The starting design is a 63-residue minibinder that lays two helices across a mostly helical face of its target, the LPP20 lipoprotein from Phocaeicola.

Target sequence: MKYYKFIYFLAFVLGMSTWAQAQSTPCTGNAYSTNADFFRASASAQSGDATASKKKAVIAARTAITSQIKAKAEMAAKSQKKFGNAEWEQFSDLIHMATQQEAANLKVICENSRQSGGKYKTNVVVELPKAGVLSTIINQIKSDDKLKGLFEESQFKQAF

Starting design: EEVLKKEDRALEKAYDKAKRLKQDVKDDGPGEQDQRLVRLLEKEIKKNKEVIERQKKHLRELQ

Here is the predicted structure of the unmutated complex.
Amino acid sequence: MKYYKFIYFLAFVLGMSTWAQAQSTPCTGNAYSTNADFFRASASAQSGDATASKKKAVIAARTAITSQIKAKAEMAAKSQKKFGNAEWEQFSDLIHMATQQEAANLKVICENSRQSGGKYKTNVVVELPKAGVLSTIINQIKSDDKLKGLFEESQFKQAF
Amino acid sequence: EEVLKKEDRALEKAYDKAKRLKQDVKDDGPGEQDQRLVRLLEKEIKKNKEVIERQKKHLRELQ
Repeated sequence: MKYYKFIYFLAFVLGMSTWAQAQSTPCTGNAYSTNADFFRASASAQSGDATASKKKAVIAARTAITSQIKAKAEMAAKSQKKFGNAEWEQFSDLIHMATQQEAANLKVICENSRQSGGKYKTNVVVELPKAGVLSTIINQIKSDDKLKGLFEESQFKQAF
Repeated sequence: EEVLKKEDRALEKAYDKAKRLKQDVKDDGPGEQDQRLVRLLEKEIKKNKEVIERQKKHLRELQ
């Protein structure tokens, strides 16, 4: 009986899988973090279906990146010294609208799925270019007759 | 005024998308992480509805 060839094959396959899974934490590190040019967010999700685990991971990452964008834009909006409460409320609504619009353009720049015990776990990283997000926000503000005359664009750009 | 109506339609599409995403998560599973994600999407849906209503009010006041 030549079962030792079968055992070597199983050990080789298992060893390669173990090495790949243990070698690094995929989709991590500075290459996948928000930087000067990109908003980035990561998330993971699990499912008994591989496609569903990816879909949920992307949904979670989308929620995280939109939250990050809104926080940055609202912080940058503090540069607007001429805005009172009414202008701020409308500007905040426009930031929300622009962020929801930009969420449709997100890109998955890293994806890793692994299976353990009948479950798939998928990690993803998504990104949106800061220049595009900034442009969308500015265009919406400049389309608002109440805000465009008070809006200090260069101060917003500098703070963003 | 026409620009404001176009922006309102875009946000209504985002509202509908968030509802679809919530249903996709709910259809797949009831895990604790999934329930937190559903709550985040519910918050997004509520915010989208609130902004839609404020922009509709703003448009009516311009007339």

At one end, binder D24, D28 and D34 form salt bridges with target K55 and K56. Nearby, binder L21, L37, L40 and L41 cover the patch around target I59, A60 and T63. Farther along, binder L11, N48 and V51 meet the helix carrying target H96, M97 and Q100. All structures and binding effects described here come from a prediction model, and none was measured in a laboratory.

## Step 1: L11F

Is L11F an upgrade over the starting design? No, it is predicted to be a sideways move. Leucine rests against target M97 and Q100, and the larger phenylalanine also reaches H96. Elsewhere, binder Q33 loses a hydrogen bond to the backbone of target S44. The site seems to accept a ring without rewarding it, so L11 stays.

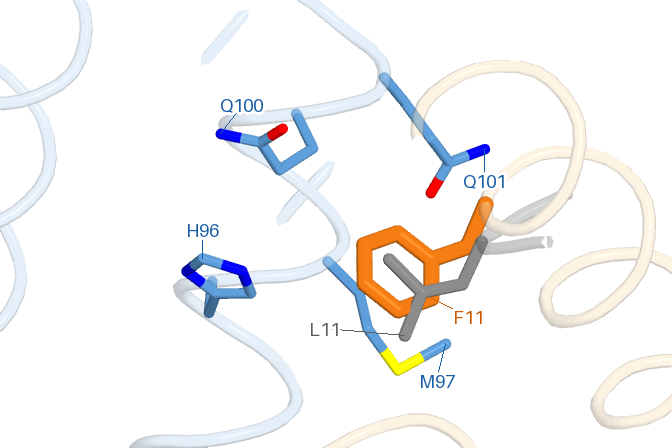
L11F beside target H96, M97, Q100 and Q101, with the old side chain gray, the new one orange and target residues blue. These views use one predicted model apiece and draw its polar contacts as dashes; the text counts only contacts that most of the models share.

## Step 2: L40K

Does L40K make the binder hold its target better? No, predicted binding is far worse. Lysine still touches target T63, but binder L21 loses target I59, and binder L11 loses target M97 and Q100. A charge in this leucine patch probably unsettles the wider interface.

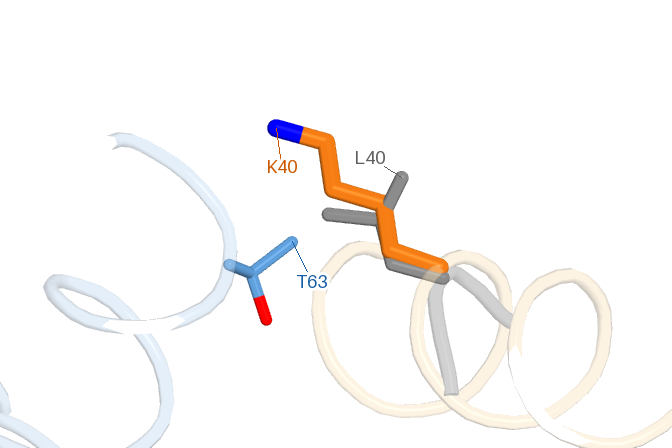
L40K beside target T63.

## Step 3: V25T+L37I+V51F

Is V25T+L37I+V51F worse at binding than the best design so far? Yes, it is computed to be far worse. Beforehand, binder V25 touches target K56, binder L37 covers target I59 and A60, and binder V51 nestles among target D93, H96 and M97. Afterward, the binder cannot be placed reliably, so there are no new contacts to read. Crowding by phenylalanine is plausible, but no single swap can be blamed.

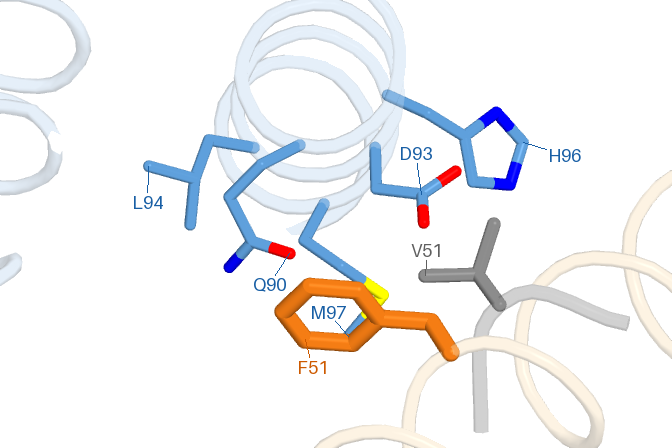
V51F among target Q90, D93, L94, H96 and M97.

## Step 4: D8I

Is D8I an upgrade? Yes, it is a predicted upgrade and becomes the best design so far. The aspartate, on the first helix, has no steady partner, while isoleucine just grazes target M97. Binder L11 also loses its contact with that methionine. Shedding a charge near a nonpolar side chain may help, though the contacts alone do not explain the gain.

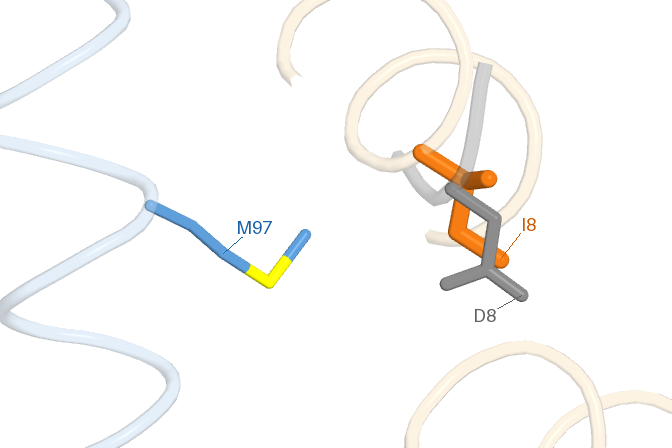
D8I near target M97.

## Step 5: V25R

Does V25R improve binding? No, modelled binding falls sharply. Arginine lies against target K56 and I59 as valine does, but neighboring binder D24 loses its salt bridge to target K55. A long, positive side chain probably sits poorly beside these two lysines.

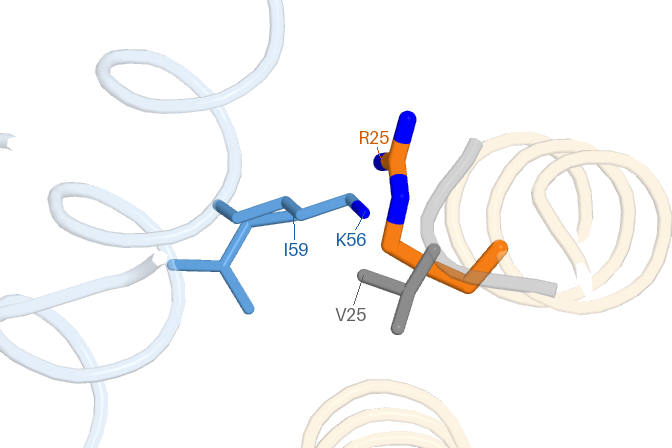
V25R beside target K56 and I59.

## Step 6: N48L

Does N48L bind worse than the best design so far? Yes, much worse in the prediction. Asparagine, on the second helix, hydrogen-bonds to target H96 and Q100. Leucine still touches Q100 but can make neither bond, which suggests that this spot needs a polar group.

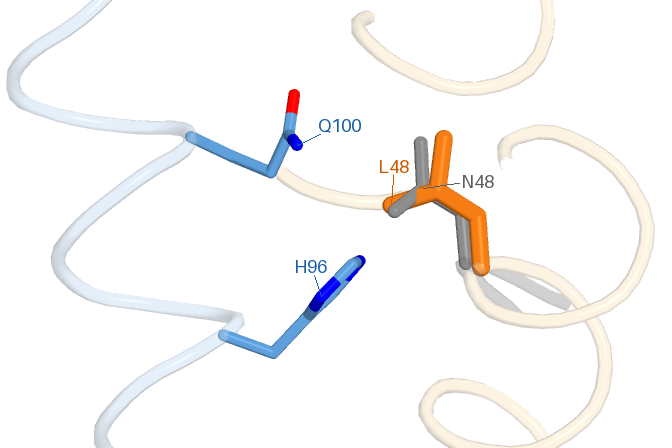
N48L beside target H96 and Q100.

## Step 7: E7A+L21E+D34N

Is E7A+L21E+D34N an upgrade? Yes, predicted binding improves, and all three swaps are carried forward with D8I. Alanine keeps the contacts with target M97 and Q140 while removing a charge. The new glutamate stays against target I59 and forms a salt bridge with R62. Asparagine trades a salt bridge with target K56 for a hydrogen bond. Binder L11 also regains target M97. Because the swaps arrive together, this step credits none individually.

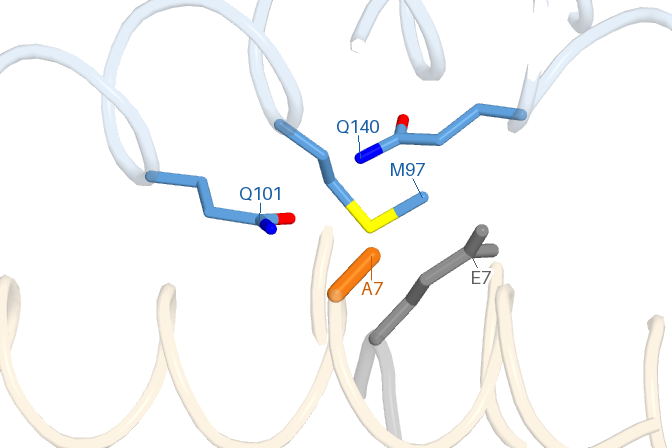
E7A near target M97, Q101 and Q140.

## Step 8: K47I

Does K47I strengthen binding? No, it is expected to stay about the same. Both side chains lean on target H96 from the second helix, so the contact probably depends on their carbon atoms more than on charge. K47 is kept.

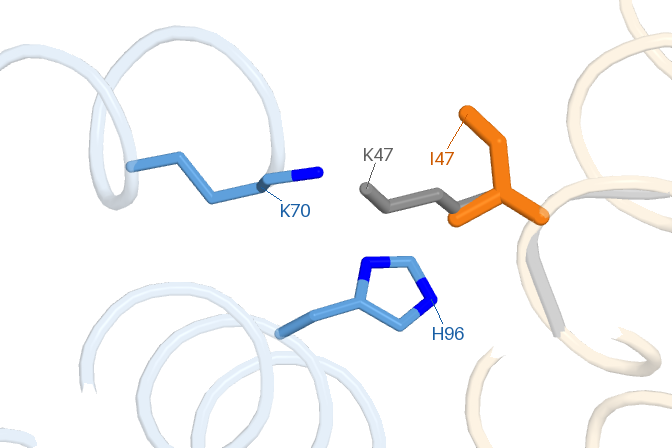
K47I with target K70 and H96.

## Step 9: H58R

Is the H58R variant a weaker binder? No, it is predicted to be equivalent. Near the end of the second helix, histidine hydrogen-bonds to target D144. Arginine makes a salt bridge there and touches target Q90, apparently exchanging one adequate polar contact for another. H58 stays.

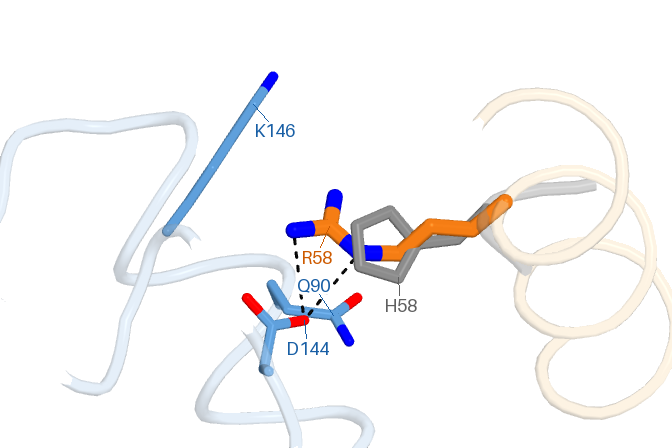
H58R with target Q90, D144 and K146.

## Step 10: E21L

Is E21L an upgrade over the best design so far? No, the model makes it a sideways move, and E21 remains. Restoring leucine gives up the salt bridge to target R62, keeps target I59 and adds contact with target K55. Either chemistry seems to serve, which hints that the gain in step 7 owes more to E7A, D34N or both.

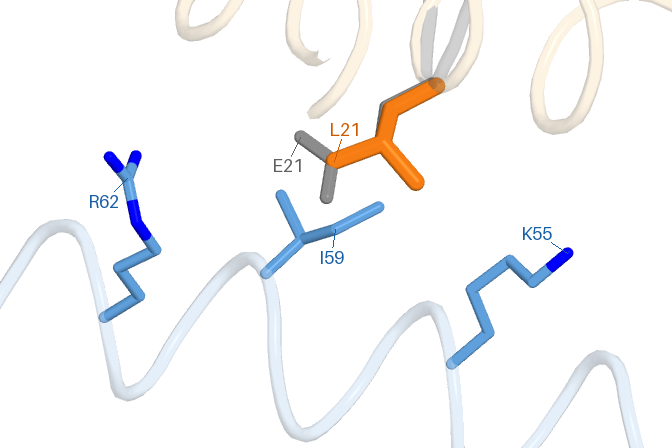
E21L beside target K55, I59 and R62.

## Step 11: A7L+E21D+D28A

Does A7L+E21D+D28A make the binder bind better? No, it is predicted to bind worse. Leucine adds a contact with target Q101, and aspartate preserves the bridge to target R62. Alanine, however, forfeits both the hydrogen bond to target S47 and the salt bridge to target K56. That loss is a likely cause, although the other swaps may contribute.

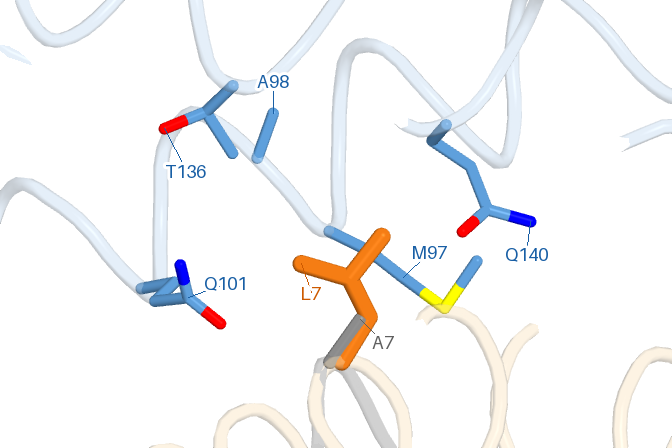
A7L among target M97, A98, Q101, T136 and Q140.

## Step 12: V25Q+Q33T+V51Y

Is V25Q+Q33T+V51Y worse than the best design so far? Yes, computed binding is far worse. Glutamine gains a hydrogen bond to target K56, but threonine loses those to target K56 and the Q46 backbone. Tyrosine keeps target D93 and H96 while losing M97. As in step 3, a ring may be too bulky at binder position 51, but both variants also replace binder V25, so the cause remains open.

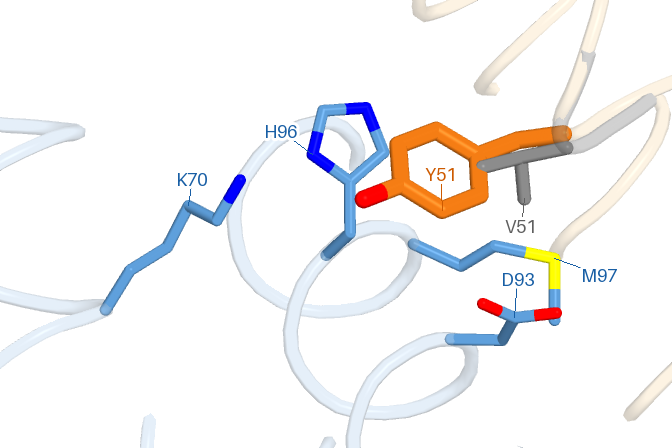
V51Y with target K70, D93, H96 and M97.

## Step 13: L37Y

Is L37Y an upgrade? No, it comes out about level in the prediction. Leucine touches target K56 and A60, whereas tyrosine keeps only K56, and nearby binder Q33 loses its hydrogen bonds to the target. The contacts do not explain why this costs so little. L37 stays.

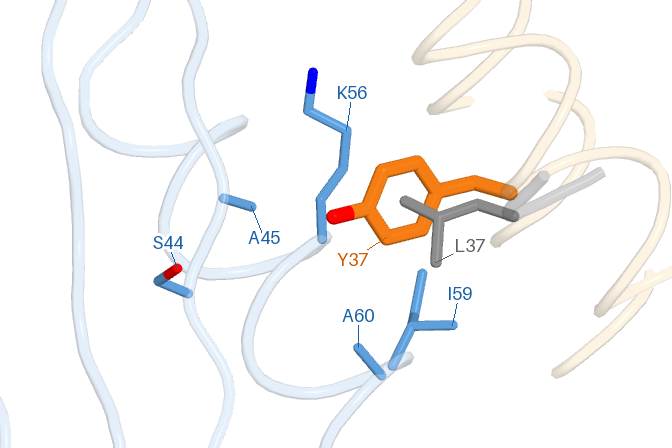
L37Y with target S44, A45, K56, I59 and A60.

## Step 14: Q33E

Does Q33E improve binding? No, modelled binding hardly changes. Glutamate keeps the contacts with the target strand at A45 and Q46, and turns the hydrogen bond to target K56 into a salt bridge. That lysine already pairs with binder D28, so another acid may add little. Q33 is retained.

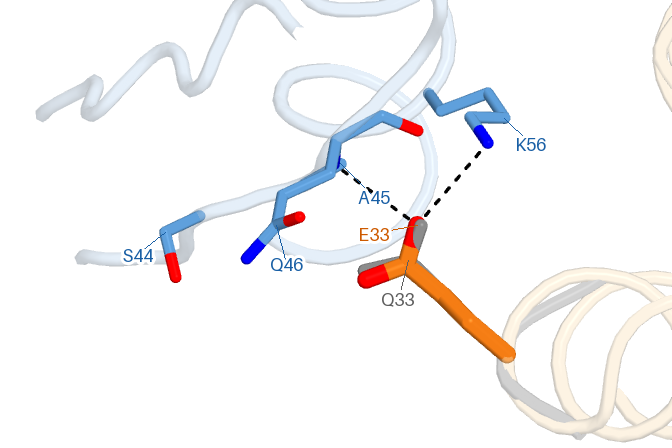
Q33E beside target S44, A45, Q46 and K56.

## Step 15: H58Y

Does H58Y weaken binding? No, the two designs are predicted to be equivalent. Tyrosine keeps the hydrogen bond to target D144 and lies against both it and target Q90. All three side chains tried here offer that aspartate a polar partner, which may be why they fare alike. Histidine again stays.

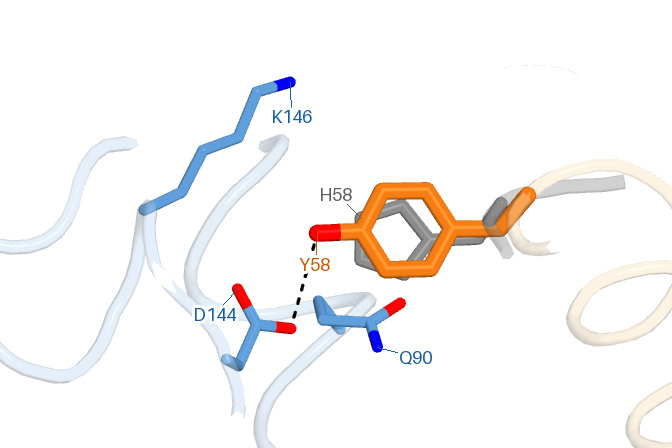
H58Y with target Q90, D144 and K146.

## Step 16: V3Q+Q33E+N48D

Is V3Q+Q33E+N48D an upgrade? No, it is a sideways move in predicted binding and is not kept. Glutamine, near the start of the first helix, holds target Q140 and S143 but loses N139. Glutamate again pairs with target K56. Aspartate keeps the hydrogen bond to target H96 and adds one to Q100. Set against N48L, this supports a need for hydrogen bonding at binder position 48.

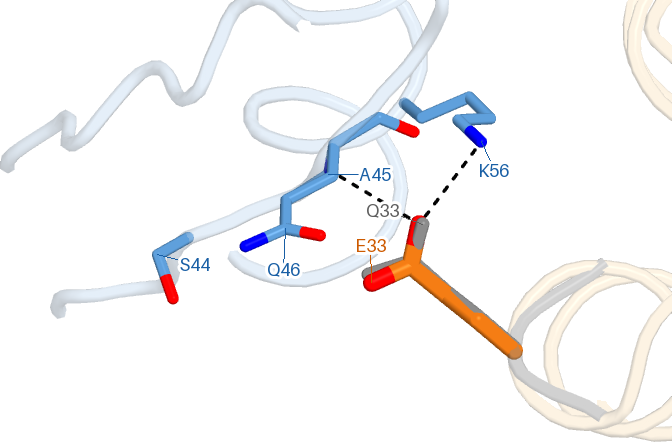
Q33E with target S44, A45, Q46 and K56.

## What the target wants

The best design overall carries E7A+D8I+L21E+D34N. It is predicted to bind far better than the start, and its interface is modelled with confidence.

Final design: EEVLKKAIRALEKAYDKAKREKQDVKDDGPGEQNQRLVRLLEKEIKKNKEVIERQKKHLRELQ

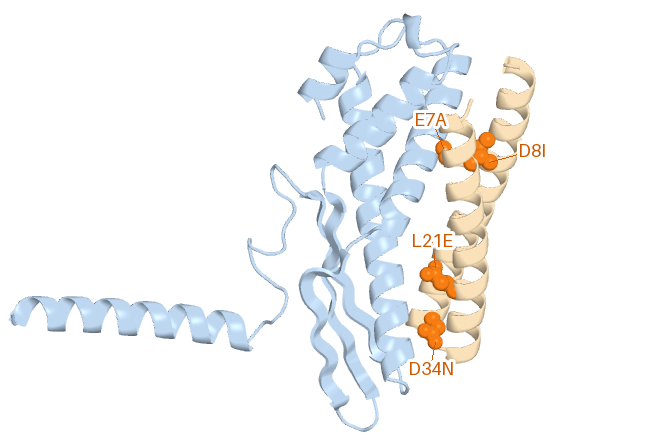
The whole final complex, with the target pale blue, the binder pale orange and side chains that differ from the start as orange spheres.

Around target K55, K56 and S47, the predictions favor acidic or neutral polar partners, supplied by binder D24, D28, Q33 and N34, with valine kept at binder position 25. Over target I59 and T63 they favor a nonpolar surface, including binder L40. Along the target helix from D93 to Q100, they favor a hydrogen-bonding side chain at binder position 48 and an uncharged, nonpolar one at 8, probably with a compact valine at 51 and alanine at 7.

Binder positions 11, 21, 37, 47 and 58 accept the single swaps tried, and extra contacts there bring no clear predicted gain. The predictions disfavor a positive charge at binder position 25 or 40 and leucine at 48. Less certainly, since the evidence comes from combined swaps, they also disfavor an aromatic ring at 51 and removal of the acid at 28.